# Nanobody substitutions on a helical surface of DndE

The surface covered by this nanobody comprised several helices, nearby loops and the C-terminal tail of the bacterial DNA sulfur modification protein DndE.

Target sequence: MQLNKIKLTTDSSERLKQLKAKTGLTPNILCRIGFCLSLKDNIVPDPEKYPEEDREFNRYTLLGEWDSLYVALLRQRLAADGVTDHPEEAYFRAHLNRGVYTLSRLVRSVADLANLTIY

Starting nanobody: QVQLVESGGGLVQPGGSLRLSCVASGFTFGIYIDNWFRQAPGKEREFVAGVFFDGSKTYYADSVKGRFTVSRDDAKNTVYLQMNSLKPEDTGVYYCKRIELALLRSLWGQGTQVTVSS

Here is the predicted structure of the unmutated complex.
Amino acid sequence: MQLNKIKLTTDSSERLKQLKAKTGLTPNILCRIGFCLSLKDNIVPDPEKYPEEDREFNRYTLLGEWDSLYVALLRQRLAADGVTDHPEEAYFRAHLNRGVYTLSRLVRSVADLANLTIY
Amino acid sequence: QVQLVESGGGLVQPGGSLRLSCVASGFTFGIYIDNWFRQAPGKEREFVAGVFFDGSKTYYADSVKGRFTVSRDDAKNTVYLQMNSLKPEDTGVYYCKRIELALLRSLWGQGTQVTVSS
Repeated sequence: MQLNKIKLTTDSSERLKQLKAKTGLTPNILCRIGFCLSLKDNIVPDPEKYPEEDREFNRYTLLGEWDSLYVALLRQRLAADGVTDHPEEAYFRAHLNRGVYTLSRLVRSVADLANLTIY
Repeated sequence: QVQLVESGGGLVQPGGSLRLSCVASGFTFGIYIDNWFRQAPGKEREFVAGVFFDGSKTYYADSVKGRFTVSRDDAKNTVYLQMNSLKPEDTGVYYCKRIELALLRSLWGQGTQVTVSS
């Protein structure tokens, strides 16, 4: 993946601010959680729904030491979906934005973080 | 696999103190959050406190703020809950829960009983 900087939608940027206020987690941590939530959603996200608008992340700041894991997770999902109509970078942003939306709907307090369901 | 084992529960009078321990066996790579939950008889488990893997952030339920402190000892792979000024309402089984953020996997301990009564 040749993406070094990632821009999210204005809506996602606002949701990250509210999530940070409710949880105390930094936006990069919140995005990582959201990305994983989006990967569990069986519906393929539409990259055209998520324009590059506002909050910009450096890729290393966003993914940290686990960059290769997140890239592998994305590529596994894209292969399972059989999608080729957009670059993988576009789907990366789509999953990030959709993930932030899903997280903001699930988490109203710090206790809700502790109740996130996984496999 | 990682397993979590709680200890340090017991019977204590109101106003007393206890320190709970949660020892993790095995490794978690990446970012994780260790949490304490409690369950009173006939009630659902409720969040008590949480701490990041590196200790950088801690979180508390409103009902325990100022009385409870969560902390970590990385060398011992242990999370602590220092409980001060205990009240009868704090009675319950205390559970440790680890959330592994890389795959959103969570793990529960088996719990330790805390009883606060005169």

All structures and outcomes here were computed, and none was tested experimentally. Numbering runs sequentially along each chain, without an antibody scheme.

## Leu104Val + Ser106Ile

The starting design had no reliable pose, so these CDR3 residues had no assignable contacts. Making both beta-branched was predicted to be damaging. The pose remained uncertain, leaving no structural explanation.

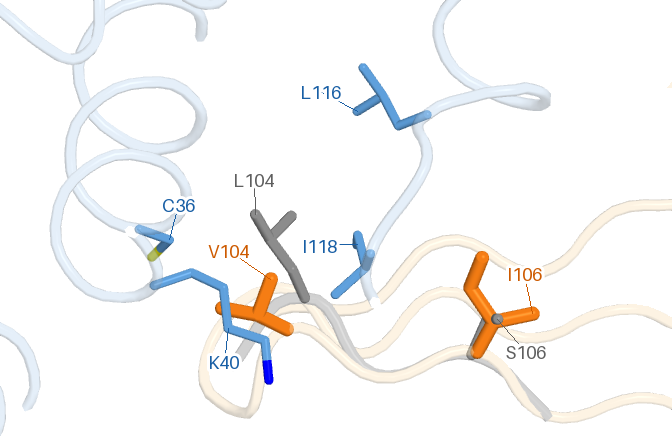
Leu104Val + Ser106Ile near target Cys36, Lys40, Leu116 and Ile118, with the old binder overlaid on the new pose (old side chains gray, new orange, target blue). Only one of the repeated predictions is pictured each time, with dashes for its possible hydrogen bonds; the text counts only contacts that most of the models share.

## Ile31Arg + Leu101Gly

Two hydrophobic residues, in CDR1 and CDR3, were replaced with their partners likewise unknown. The prediction was damaging, and again no dependable pose explained why.

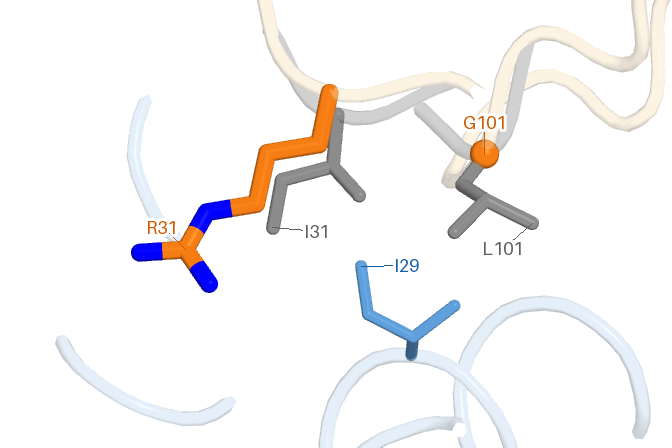
Ile31Arg + Leu101Gly near target Ile29, with the old binder overlaid on the new pose.

## Phe53Trp

Phe53 in CDR2 also lacked assignable contacts. Enlarging it was predicted to be strongly advantageous, and this variant became the current lead. A credible pose emerged with Trp53 against target Leu25, perhaps because the broader ring covered that leucine better.

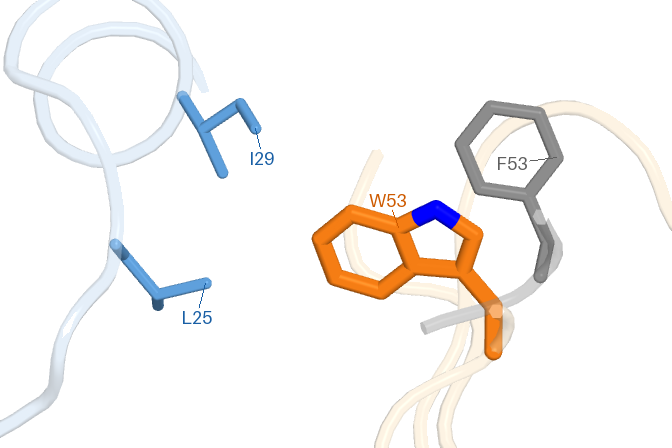
Phe53Trp with target Leu25 and Ile29.

## Gly30Tyr + Leu104Met

Gly30 in CDR1 grazed target Trp66, while Leu104 sat among target Ile33, Cys36, Leu37 and Leu116. The pair was predicted to be damaging. Tyr30 reached Trp66, but Met104 traded Ile33 and Leu116 for Lys40, and CDR3 lost target Leu69 and Tyr70. Methionine may have fitted the hydrophobic patch less well.

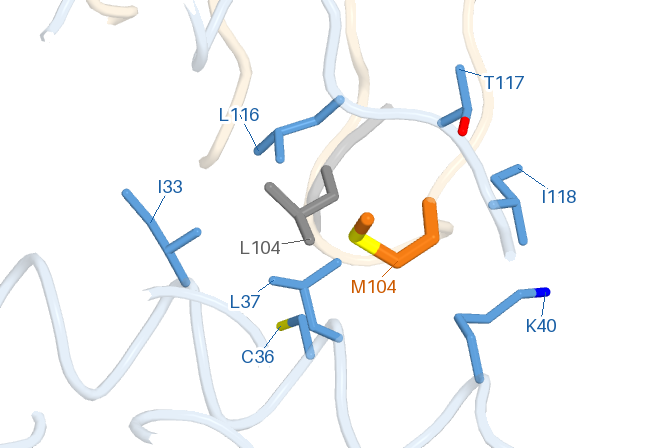
Leu104Met with target Ile33, Cys36, Leu37, Lys40 and Leu116.

## Trp53Leu + Leu103Val

Trp53 rested on target Leu25, and CDR3 Leu103 on target Leu69. Shrinking both was damaging in the prediction. Neither replacement kept its partner, suggesting insufficient reach, and a hydrogen bond to target Tyr70 also disappeared.

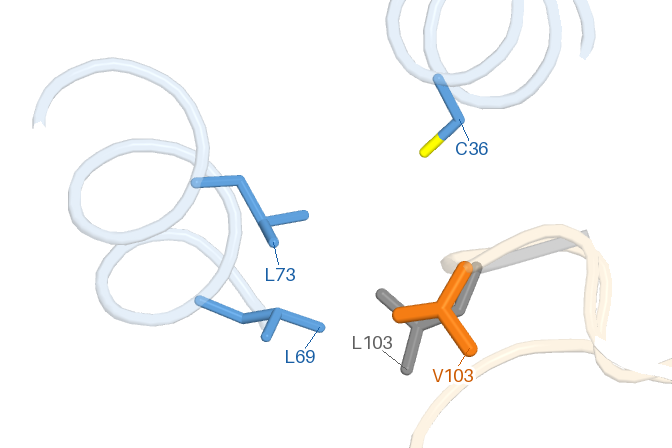
Leu103Val with target Cys36, Leu69 and Leu73.

## Phe52Leu + Lys57Arg

In CDR2, Phe52 contacted target Leu25, Val110 and Leu113, and Lys57 contacted Val110. These substitutions were predicted to be tolerated but were not kept. The pose shifted: Leu52 retained only Leu25, while Arg57 lay against target Gly24 and Leu25, possibly offsetting losses elsewhere.

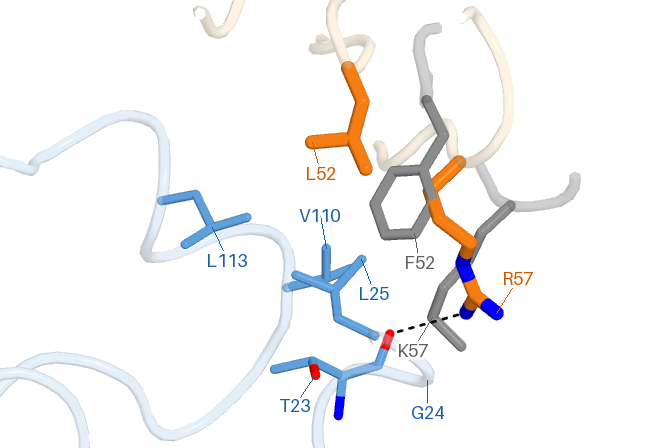
Phe52Leu + Lys57Arg with target Gly24, Leu25, Val110 and Leu113.

## Phe52Leu + Ala102Pro

Phe52, with the same three partners, was changed alongside CDR3 Ala102, whose backbone hydrogen-bonded to target Tyr70. This combination was predicted to be strongly advantageous, and both were carried forward.

Pro102 kept the bond and added packing against target Trp66, Leu69 and Tyr70, while Leu52 again touched only Leu25. Proline plausibly filled this aromatic patch and stiffened the loop, although it was never tested alone.

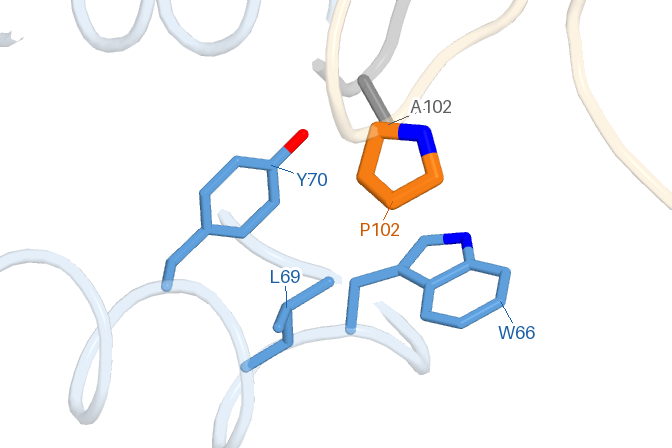
Ala102Pro with target Trp66, Leu69 and Tyr70.

## Ser106Asp

Ser106 hydrogen-bonded to the backbone of target Tyr119 through both its main chain and its hydroxyl. Aspartate was predicted to be severely damaging. It bonded to target Thr117 instead, and packing was lost in all three CDRs. A carboxylate cannot replace a hydroxyl as a donor, and the nearby C-terminus may have repelled it.

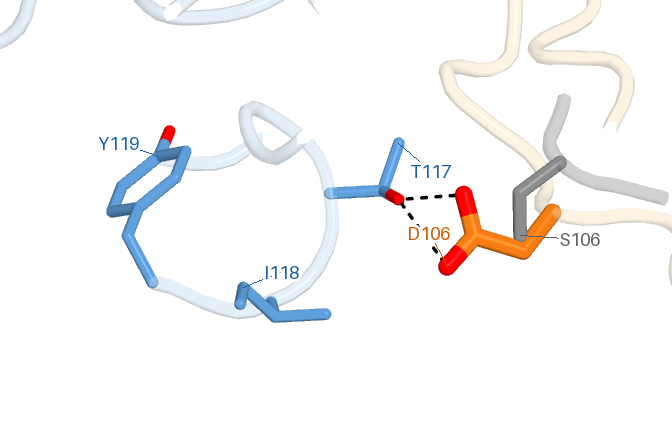
Ser106Asp with target Thr117, Ile118 and Tyr119.

## Phe29Tyr + Gly30Asn

In CDR1, Phe29 only brushed target Trp66, and Gly30 now had no consistent partner. The predicted effect was advantageous, making this the current lead. Tyr29 packed against Trp66, and Asn30 lightly touched target Glu65 and Trp66. Closer aromatic contact may have helped, though either substitution could have contributed.

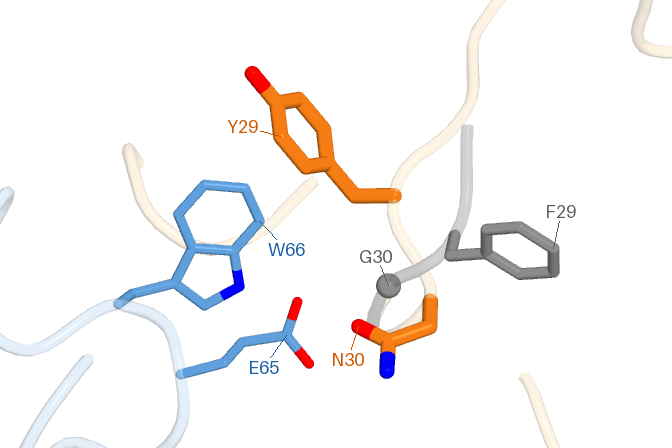
Phe29Tyr + Gly30Asn with target Glu65 and Trp66.

## Ile33Leu + Pro102Leu

The nanobody's Ile33, in CDR1, touched target Leu113, while Pro102 lay against target Trp66, Leu69 and Tyr70. Two leucines were predicted to be severely damaging. Both preserved those contacts, but nanobody residues 99, 101 and 103 lost packing, suggesting that proline had helped shape CDR3.

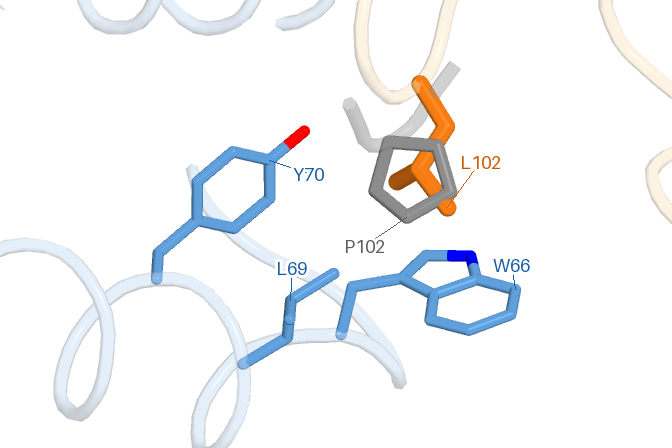
Pro102Leu with target Trp66, Leu69 and Tyr70.

## Tyr59Trp

Tyr59 in CDR2 covered target Val110 and Ala111. The larger ring came out as severely damaging in the prediction. It added target Leu113, but contacts elsewhere with target Leu25, Arg32 and Leu116 were lost. Its bulk may have displaced the other loops.

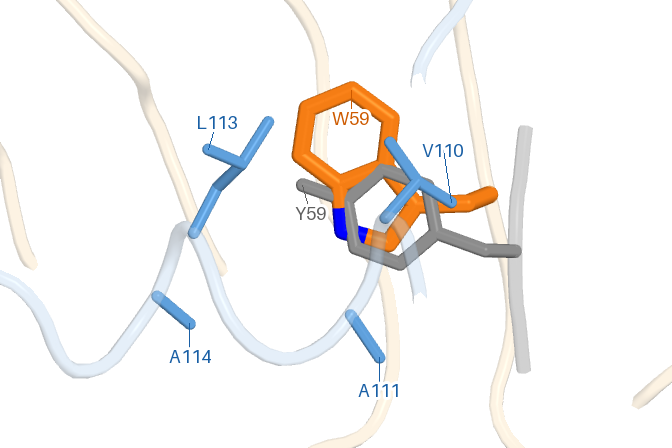
Tyr59Trp with target Val110, Ala111 and Leu113.

## Tyr59Glu + Arg105Ile

Tyr59, on the same patch, was replaced together with CDR3 Arg105, which leaned on target Tyr119. The variant was predicted to be damaging. Glu59 kept its packing and gained hydrogen bonds to target Ser109 and Val110, but Ile105 made no lasting contact. Losing that tail contact, or placing charge on a nonpolar patch, may have outweighed the new bonds.

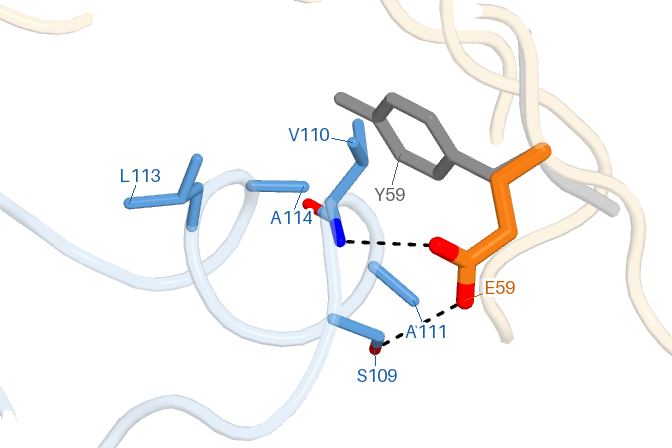
Tyr59Glu with target Ser109, Val110 and Ala111.

## Ile31Leu + Leu101Ile

Ile31 contacted target Ile29, and Leu101 contacted target Arg32 and Ile33. Swapping the isomers was predicted to be severely damaging. Leu31 merely grazed Arg32, Ile101 moved from Arg32 to Ile29, and CDR2 contacts rearranged. Side-chain branching apparently mattered even at constant size.

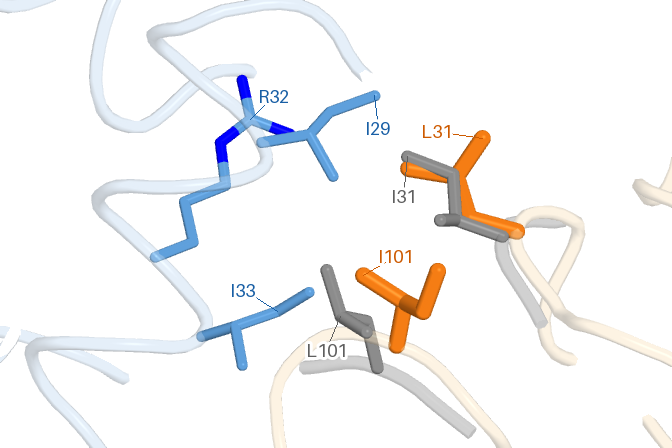
Ile31Leu + Leu101Ile with target Ile29, Arg32 and Ile33.

## Leu101Arg + Leu104Met

Leu101 lay on target Arg32 and Ile33, while Leu104 occupied its hydrophobic patch and shared a backbone hydrogen bond with target Ile118. The prediction was severely damaging, with no reliable pose. Repulsion between Arg101 and target Arg32 was one possible cause, and Met104 had already appeared in a damaging pair.

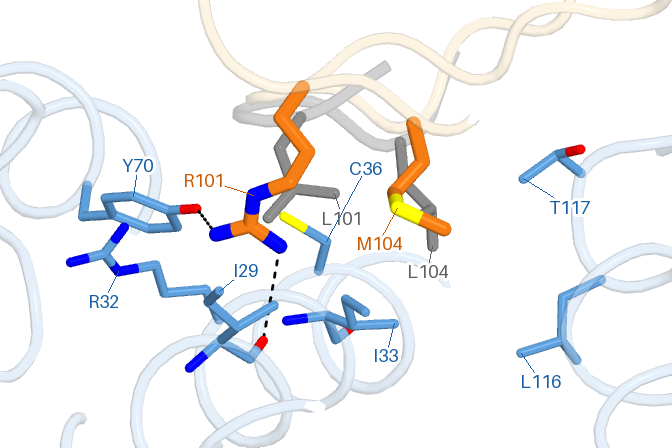
Leu101Arg + Leu104Met with target Arg32, Ile33, Cys36 and Leu116.

## Tyr29Glu + Lys97Leu

Tyr29 rested against target Trp66, and CDR3 Lys97 hydrogen-bonded to the backbone of target Ala114. Replacing both was predicted to be severely damaging. The nanobody could no longer be placed confidently, perhaps because an aromatic ring and a hydrogen-bond donor were removed together.

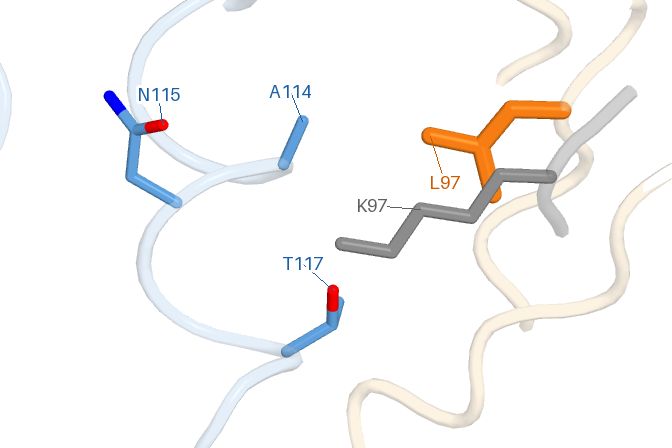
Lys97Leu with target Ala114, Asn115 and Thr117.

## Tyr29Asp + Ile99Leu

Tyr29, on target Trp66, was next changed with CDR3 Ile99, which touched target Ala114 and Leu116. Severe damage was predicted. Asp29 scarcely reached Trp66, Leu99 kept only Leu116, and CDR2 lost contacts. The missing ring, the altered branching or both could have been responsible.

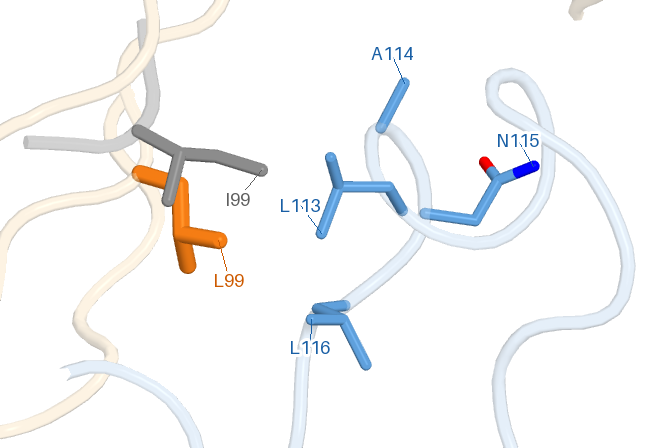
Ile99Leu with target Leu113, Ala114 and Leu116.

## Leu52Phe + Tyr59Phe

Leu52 touched target Leu25, and Tyr59 covered target Val110 and Ala111. Two phenylalanines were predicted to be tolerated, leaving the current lead in place. Phe52 regained target Val110 and Leu113, and Phe59 kept tyrosine's contacts, suggesting that the hydroxyl was dispensable.

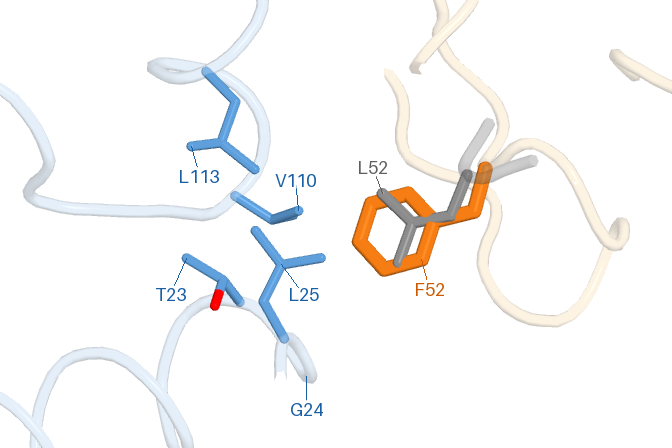
Leu52Phe with target Leu25, Val110 and Leu113.

## The final design and what DndE favored

The best design carried Phe29Tyr + Gly30Asn + Phe52Leu + Phe53Trp + Ala102Pro. It was predicted to be far better than the start, with a confidently modelled interface.

Final sequence: QVQLVESGGGLVQPGGSLRLSCVASGFTYNIYIDNWFRQAPGKEREFVAGVLWDGSKTYYADSVKGRFTVSRDDAKNTVYLQMNSLKPEDTGVYYCKRIELPLLRSLWGQGTQVTVSS

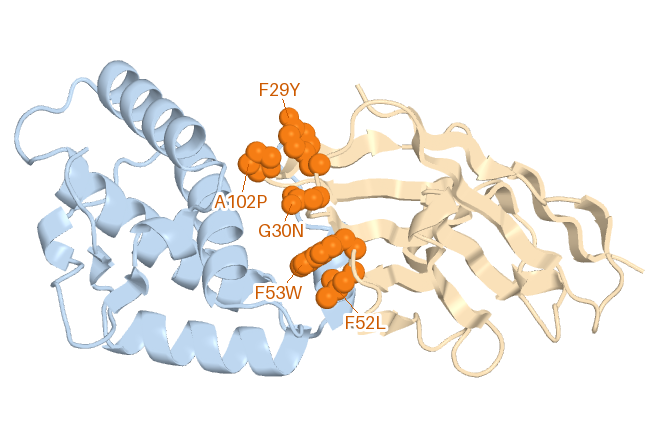
The final complex, with DndE pale blue, the nanobody pale orange and substituted side chains as orange spheres.

The predictions favored a precisely shaped, hydrophobic CDR3: Ile99 on target Ala114 and Leu116, Leu101 on Arg32 and Ile33, Pro102 on Trp66 and Tyr70, Leu103 on Leu69, and Leu104 between the helix and tail. Nanobody Lys97 and Ser106 supplied hydrogen-bond donors for the target backbone.

Around that core, they favored aromatic rings at nanobody positions 29, 53 and 59, facing target Trp66, Leu25 and Val110 respectively, with Ile31 on target Ile29. Position 52 appeared to accept leucine or phenylalanine.

They disfavored aspartate at 106 and tryptophan at 59. Paired substitutions also argued, less directly, against charge at 29, 59 or 101, smaller residues at 53 or 103, replacing Pro102, and altered branching at 31, 99, 101 or 104.